# Mutations in an antibody Fv against a Perkinsus extracellular solute-binding protein

The target was an extracellular solute-binding protein from Perkinsus, possibly a single domain of it: MLVCPSIFHLARGRFGVMSQRSVGCCPAGTQVIYEVNVKCKDDETAKRFFGWLVNQGHVAEVMKNEGFSSAEVLMDAEDPLKLVARYVVDSMDDLEAYSSGPGVVLKKAGIEKFGDSFTATRRVLRSAHTVFK

The starting Fv was: VH: EVQLVESGGGLVQPGGSLKLSCAASGFTFSDYSMNWVRQAPGKGLEWVARIVVILGVIDTYYADSVKDRFTISRDDSKNTAYLQMNNLKTEDTAVYYCARNLNAYAGSTNYWGQGTLVTVSS VL: QTVVTQEPSLTVSPGGTVTLTCGSSTGAVTERNQANWVQQKPGQAPRGLIGSTNIRYSGTPARFSGSLLGGKAALTLSGVQPEDEAEYYCLLLIKGTRVFGGGTKLTVL

A model of the two together, with the target as the first chain:
Amino acid sequence: MLVCPSIFHLARGRFGVMSQRSVGCCPAGTQVIYEVNVKCKDDETAKRFFGWLVNQGHVAEVMKNEGFSSAEVLMDAEDPLKLVARYVVDSMDDLEAYSSGPGVVLKKAGIEKFGDSFTATRRVLRSAHTVFK
Amino acid sequence: EVQLVESGGGLVQPGGSLKLSCAASGFTFSDYSMNWVRQAPGKGLEWVARIVVILGVIDTYYADSVKDRFTISRDDSKNTAYLQMNNLKTEDTAVYYCARNLNAYAGSTNYWGQGTLVTVSS
Amino acid sequence: QTVVTQEPSLTVSPGGTVTLTCGSSTGAVTERNQANWVQQKPGQAPRGLIGSTNIRYSGTPARFSGSLLGGKAALTLSGVQPEDEAEYYCLLLIKGTRVFGGGTKLTVL
């Protein structure tokens, strides 16, 4: 959550958050990070899940949706059963369009393919500040 | 089997306030964004407000004509969306509809309530 | 200040084909505007026909199709029926808000 410098108190609504200049605390259109955190039951499932995400093109299919600008597939450095699909999305509106449309279908497809052999949690983060070298 | 039922409309004087409710049933309310749309007598549709919900993150958006006077909110424990309307003007007179997320995917259904009338007059 | 423009009225014969258009004052309409087409008959609540530019909602007859055409959203009715006589609204997502067009009154003669 960004703190809005012009208002002082936190967290109303959207403040604005901030990456913005003198505008209030309402950061509509702020880029978001969408993470799907997967824990697989065993090594065979983890290999199959990674293959589905990358080799069978699940992540690439997600990236066809408007507003999705980049994605990473990450493997936990210590737990080989944990995977992350992390997407950068241009706005909350773009993520909402995905989540209430194609995302419903794609989520069901994963559950149908893998059944009880994995769990997934999801979170959304607002991109507050980005630095490049 | 999905239902959206608006209530809370009525007659109010300019400068007054009303709070509209949209009671939802037949779907997992907490998963869906909600909209308010109004229609003045004899006029077209005007979008008023939306509340976007993704994994507990909430954003609200308003038409310029109602910004700073109206507040959209939701109570997921009651499966209800609200529209708090303050400093009402005669041009706010309309039937107010609630609508579930206006985006579509294969097999989705678009749901609208039947509306509640708000009349702002002396 | 953002205006969404539709033809005020159109006439079509039963069995004919008609295309309704929906333009934006802010520029060309794309898939990011998530065009939604809504039908309303006198005395009734609105009914969604198409969302996300070209996705028919469940229950929408196949004669209705949505597309992008020449920088505008388009609703095409092929094989028009008398019961299609109604007012048709376009709704576009523009910078977090949604804006309705003025509506097209479709007369079937």

The site centred on a helical stretch of the target, where acidic D93, D94 and E96 lay among nonpolar M92, L95 and A97. Nearby were a loop carrying E66 and a strand carrying V124 and R126. CDR-H2 spanned helix and strand, with VH R50 forming salt bridges to D93 and E96, while CDR-H3 and the VL loops also met the helical stretch.

Binder residues are marked VH or VL, and unmarked residues belong to the target. Numbering is sequential along each chain and follows no antibody scheme. Nothing was measured; all structures and outcomes were computed.

## VH I to V at position 54

With I to V at VH position 54, the predicted affinity rose, and this variant became the baseline. Valine kept isoleucine's contacts from CDR-H2 to M92, L95 and E96. Elsewhere, VH N103 gained a hydrogen bond to E96, VH N101 lost one to S100, VL L93 eased off D93, and VL E31 no longer sat near the like-charged E66. The smaller side chain may have let the Fv settle more comfortably.

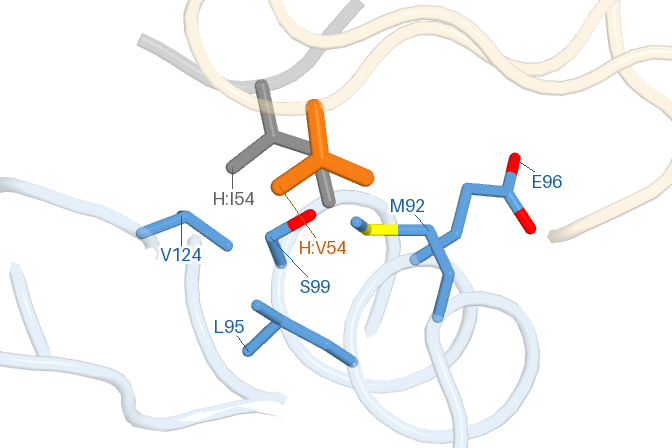
VH I to V at position 54, with the old side chain gray, the new one orange, and target residues including M92, L95 and E96 blue. These views use one predicted model apiece and draw its polar contacts as dashes; a bond that most other predictions lack is treated as absent in the text.

## VH V to W at position 57

The model estimated that V to W at VH position 57 greatly diminished binding. The CDR-H2 valine had rested against M92, whereas the tryptophan variant could not be placed reliably. The indole was plausibly too bulky for that space.

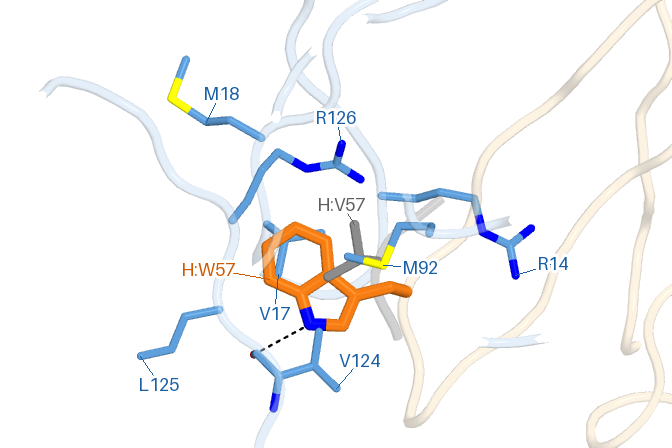
VH V to W at position 57, with target M92, V124 and R126.

## VH V to F at position 54

The variant with V to F at VH position 54 was predicted to bind less tightly than the baseline. No dependable arrangement emerged to compare with valine's fit against M92, L95 and E96. Since valine outperformed both isoleucine and phenylalanine, room here was probably limited.

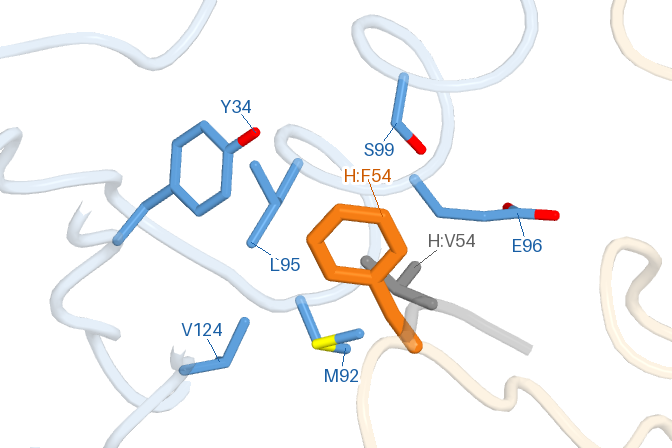
VH V to F at position 54, with target M92, L95 and E96.

## VL L to R at position 93

With L to R at VL position 93, the modelled affinity increased, and the mutation was kept. Leucine in CDR-L3 had only grazed D93, while arginine formed salt bridges with D93 and D94. VH N103 traded its hydrogen bond to E96 for one to the A97 backbone, and VL R32 lost its pairing with D90. A long, positive side chain apparently suited this acidic patch better than a hydrocarbon.

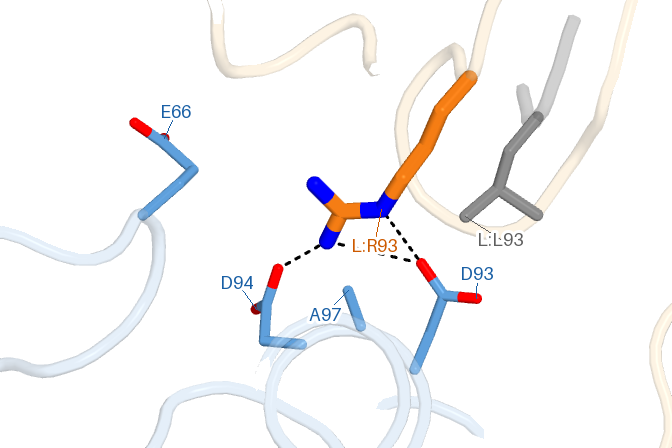
VL L to R at position 93, with target E66, D93, D94 and A97.

## VH S to N at position 33

By the model's estimate, S to N at VH position 33 weakened binding. Both side chains lay against E96 and hydrogen-bonded to it from CDR-H1. VH N103 lost its packing against S100, although VH L55 gained contact with Y34 and VL R98 a salt bridge to E96. These mixed changes did not clearly explain the decline.

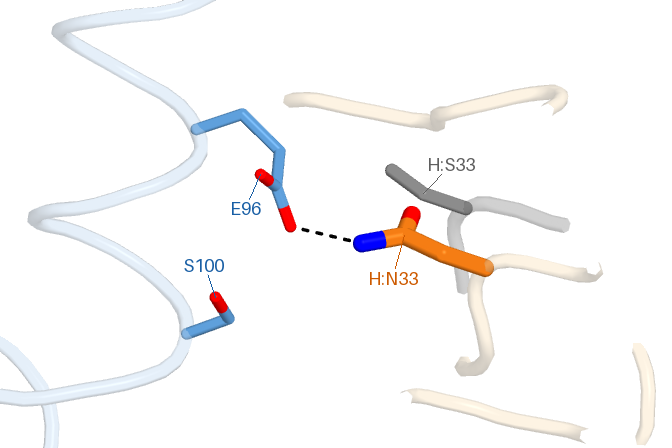
VH S to N at position 33, with target E96 and S100.

## VL R to E at position 98

The variant with R to E at VL position 98 was expected to bind far less tightly than the baseline. The CDR-L3 arginine had formed a salt bridge with D93, but glutamate found no lasting partner, and VH R50 also lost its bridge to E96. New contacts from VH N103 to A97 and VL R93 to the D93 backbone did not compensate. The acidic helix probably repelled the added carboxylate.

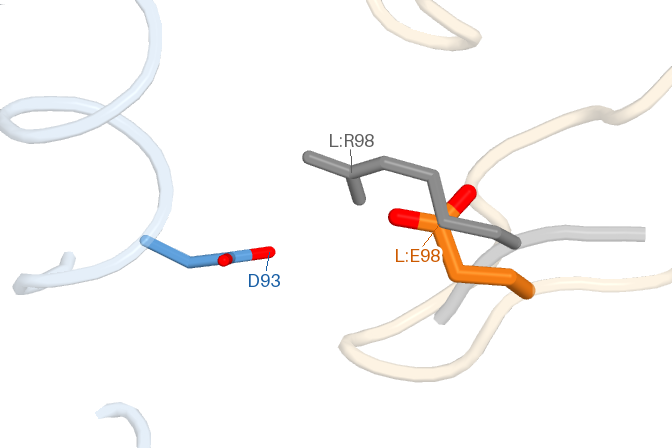
VL R to E at position 98, with target D93.

## VH S to N at position 33 and VL G to I at position 96

With S to N at VH position 33 and G to I at VL position 96, the computed affinity fell. Asparagine again held E96, while VH Y105 replaced VH N103 in packing against S100. In CDR-L3, isoleucine reached A28, where glycine had only brushed D93. The VH mutation had already been unfavorable alone, so the isoleucine could not be assigned the blame.

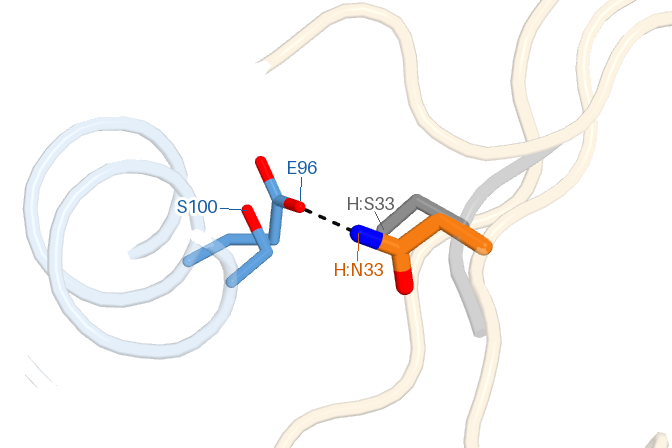
VH S to N at position 33, with target E96 and S100.

## VH I to N at position 58 and VL K to R at position 95

The model indicated that I to N at VH position 58, together with K to R at VL position 95, reduced binding. VH N58 preserved the hydrogen bond from the CDR-H2 backbone to R126, and VL R95 skimmed D93 just as lysine had. VH Y105 lost contact with G101, but little else accounted for the result.

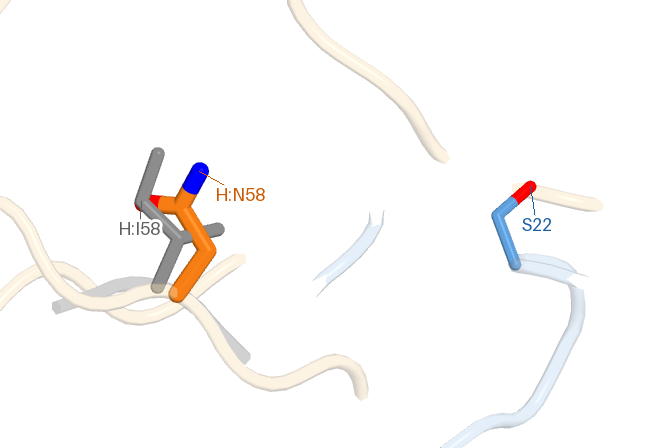
VH I to N at position 58, with target S22.

## VL R to K at position 93 and T to Q at position 97

The variant with R to K at VL position 93 and T to Q at VL position 97 was predicted to bind more weakly than the baseline. Lysine kept the salt bridge to D94 and lay against D93 and A97, but lacked arginine's bridge to D93. Neither residue at VL position 97 engaged the target consistently. The lost bridge was a plausible cause, though the mutations were not tested separately.

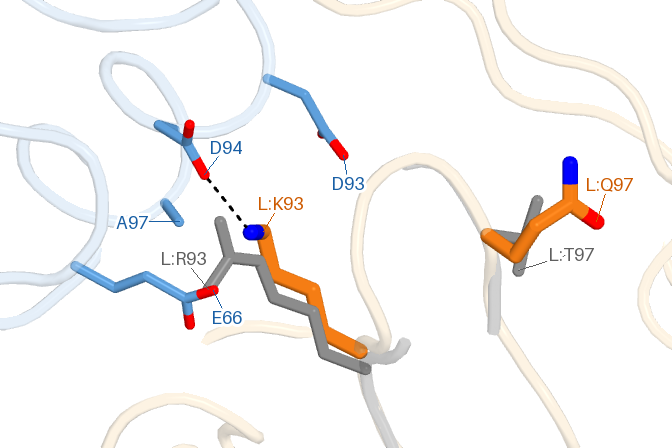
VL R to K at position 93 and T to Q at position 97, with target D93, D94 and A97.

## VL V to I at position 29

With V to I at VL position 29, the predicted affinity stayed about where it was. Neither side chain made a persistent contact with the target from this CDR-L1 position, and the baseline retained valine.

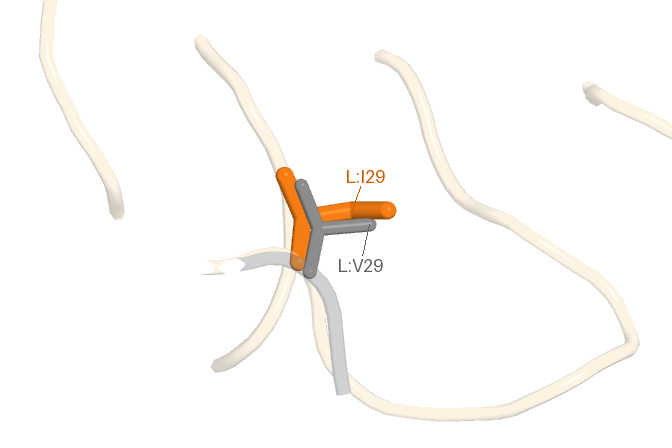
VL V to I at position 29, with no target residue near enough to draw.

## VL R to E at position 32

The model estimated that R to E at VL position 32 boosted binding, and this variant became the baseline. The CDR-L1 arginine had formed a salt bridge with E66. Glutamate instead nestled against N65 and E66 and hydrogen-bonded to the E66 backbone, despite the nearby like charge. VL Q34 gained packing against A97, while VH D59 lost its bridge to R126 and VH Y105 its contact with G101. A closer fit to the loop may have outweighed the repulsion, since local charge pairing would have favored arginine.

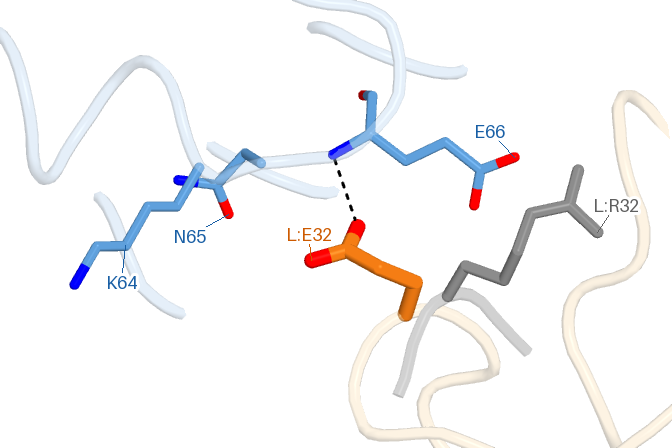
VL R to E at position 32, with target K64, N65 and E66.

## VL R to Q at position 93

The variant with R to Q at VL position 93 was computed to bind much less tightly than the baseline. Arginine had by then bridged E66, D93 and D94 while touching A97. With glutamine, the position of the Fv became uncertain. A shorter, neutral amide presumably could not hold this cluster of carboxylates.

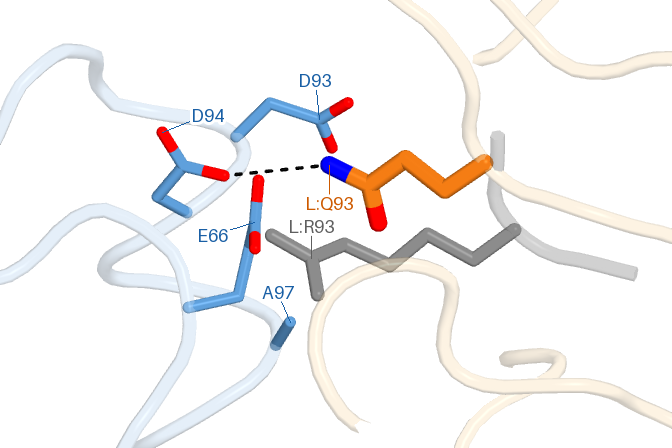
VL R to Q at position 93, with target E66, D93, D94 and A97.

## VH D to G at position 59

With D to G at VH position 59, the modelled affinity was essentially unchanged, and aspartate stayed. It had leaned on M92, whereas glycine made only glancing contact with C4, C26 and M92. Neighboring VH I58 exchanged its backbone hydrogen bond to R126 for main-chain bonds to G24 and C26 and packing against C25. The gains and losses may have cancelled.

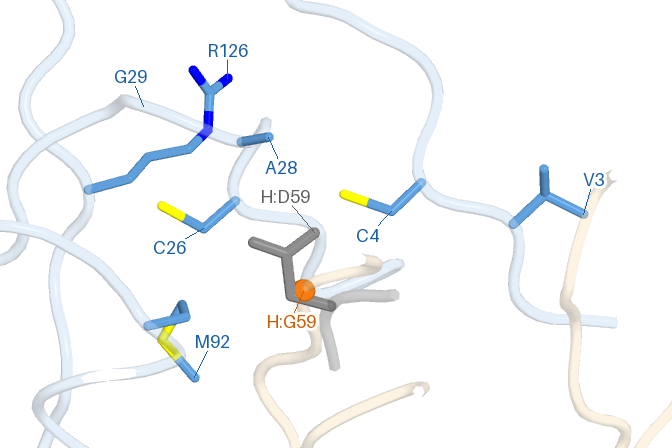
VH D to G at position 59, with target C4, C26, M92 and R126.

## VH V to H at position 53 and Y to W at position 105

In the model, V to H at VH position 53 combined with Y to W at VH position 105 sharply diminished binding. Valine had lightly touched E96, and the CDR-H3 tyrosine had rested on V104. Neither replacement maintained a target contact, and VH N103 lost its hydrogen bond to the A97 backbone. VH D59 regained R126 and the VL G96 backbone bonded to D93, apparently too little to compensate. Either mutation, or both, could have been responsible.

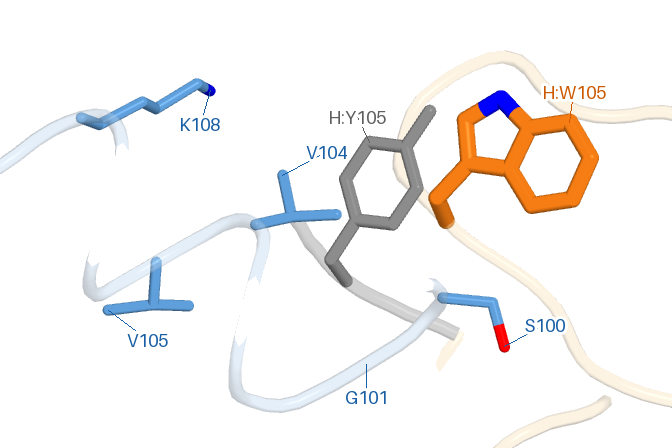
VH Y to W at position 105, with target G101, V104 and K108.

## VH V to H at position 52

The variant with V to H at VH position 52 was predicted to bind far more weakly than the baseline. The CDR-H2 valine had fitted against M92 and E96. Histidine kept E96 but left M92 for a hydrogen bond to D93, and VL E32 lost contact with N65. Polar links appeared from VH D59 to R126, VL G96 to D93 and VL R98 to E96. Compact nonpolar packing against M92 seemed to matter more than these additions.

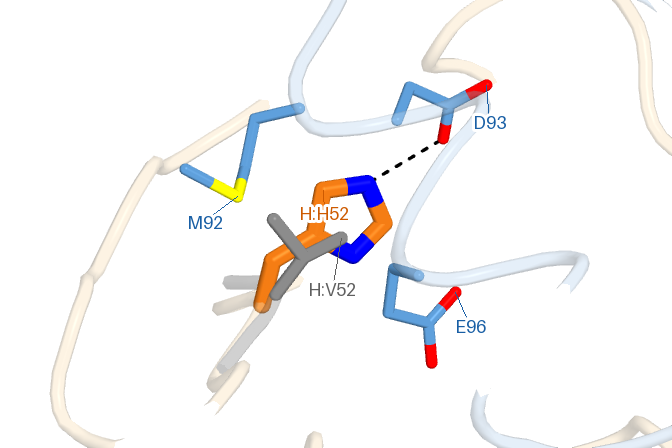
VH V to H at position 52, with target M92, D93 and E96.

## VL Q to I at position 34

With Q to I at VL position 34, the expected affinity held roughly level, and glutamine was retained. Isoleucine preserved the CDR-L1 packing against A97 but gave up the hydrogen bond to its backbone, suggesting that this bond added little overall.

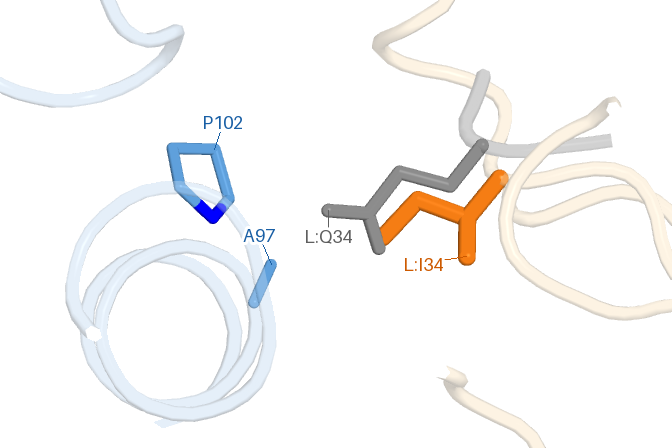
VL Q to I at position 34, with target A97 and P102.

## VH I to E at position 58 and VL G to N at position 96

The model estimated that I to E at VH position 58, with G to N at VL position 96, strengthened binding, and both were kept. VH E58 lost isoleucine's contact with M1 but retained the backbone hydrogen bond to R126, and VH D59 recovered its salt bridge to that arginine. VL N96 hydrogen-bonded to S91 and sat against D93, which glycine had scarcely reached. Meanwhile, VL R93 lost its bridge to D93 and VL Q34 its packing against A97. Extra negative charge near R126 and the new amide contacts could each have helped, but neither was isolated.

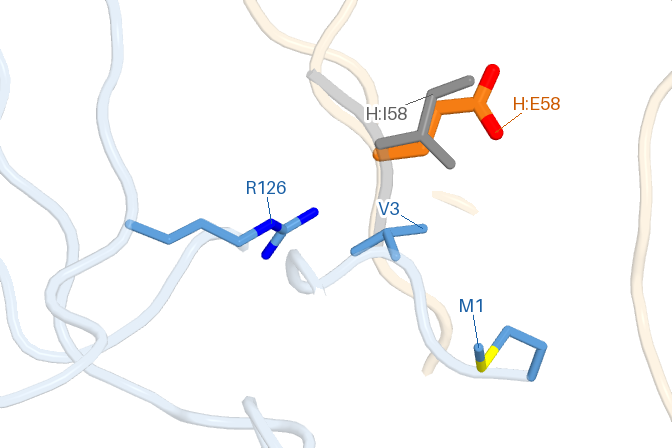
VH I to E at position 58, with target M1, V3 and R126.

## The resulting design

The best design carried I to V at position 54 and I to E at position 58 in VH, with R to E at position 32, L to R at position 93 and G to N at position 96 in VL. It was predicted to bind far better than the starting Fv, through a confidently modelled interface.

Its sequence was: VH: EVQLVESGGGLVQPGGSLKLSCAASGFTFSDYSMNWVRQAPGKGLEWVARIVVVLGVEDTYYADSVKDRFTISRDDSKNTAYLQMNNLKTEDTAVYYCARNLNAYAGSTNYWGQGTLVTVSS VL: QTVVTQEPSLTVSPGGTVTLTCGSSTGAVTEENQANWVQQKPGQAPRGLIGSTNIRYSGTPARFSGSLLGGKAALTLSGVQPEDEAEYYCLLRIKNTRVFGGGTKLTVL

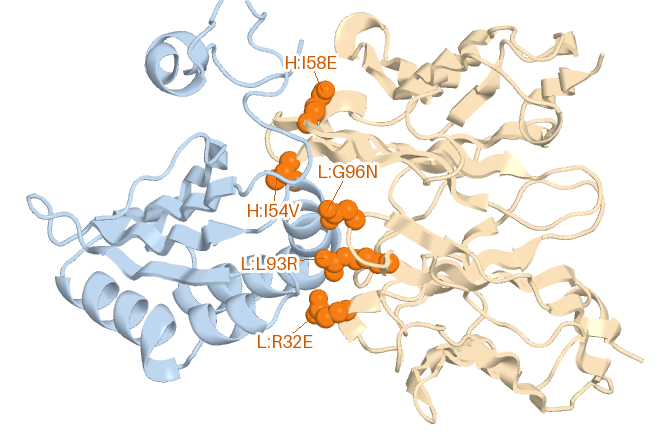
The whole final complex, with the target pale blue, the binder pale orange and side chains that differ from the start as orange spheres.

## What the target wanted from a binder

The predictions favored positive charge facing the acidic helix, with VH R50 at D93 and E96, VL R93 at D94, and VL R98 at D93. Glutamine at VL position 93 and glutamate at VL position 98 were especially costly. Around M92, they favored compact valines at VH positions 52, 54 and 57, where every larger residue tried fared worse.

Serine was preferred to asparagine at VH position 33, beside E96. VH N103 and VH Y105 supplied hydrogen bonding and aromatic packing farther along the helical surface. At the N65 and E66 loop, VL E32 outperformed arginine despite its charge, and VH E58 with VL N96 was favored as a pair. VL positions 29 and 34 and VH position 59 tolerated the substitutions tried. The clearest things to avoid, according to the predictions, were added bulk around M92 and loss of the arginines facing D93 and D94.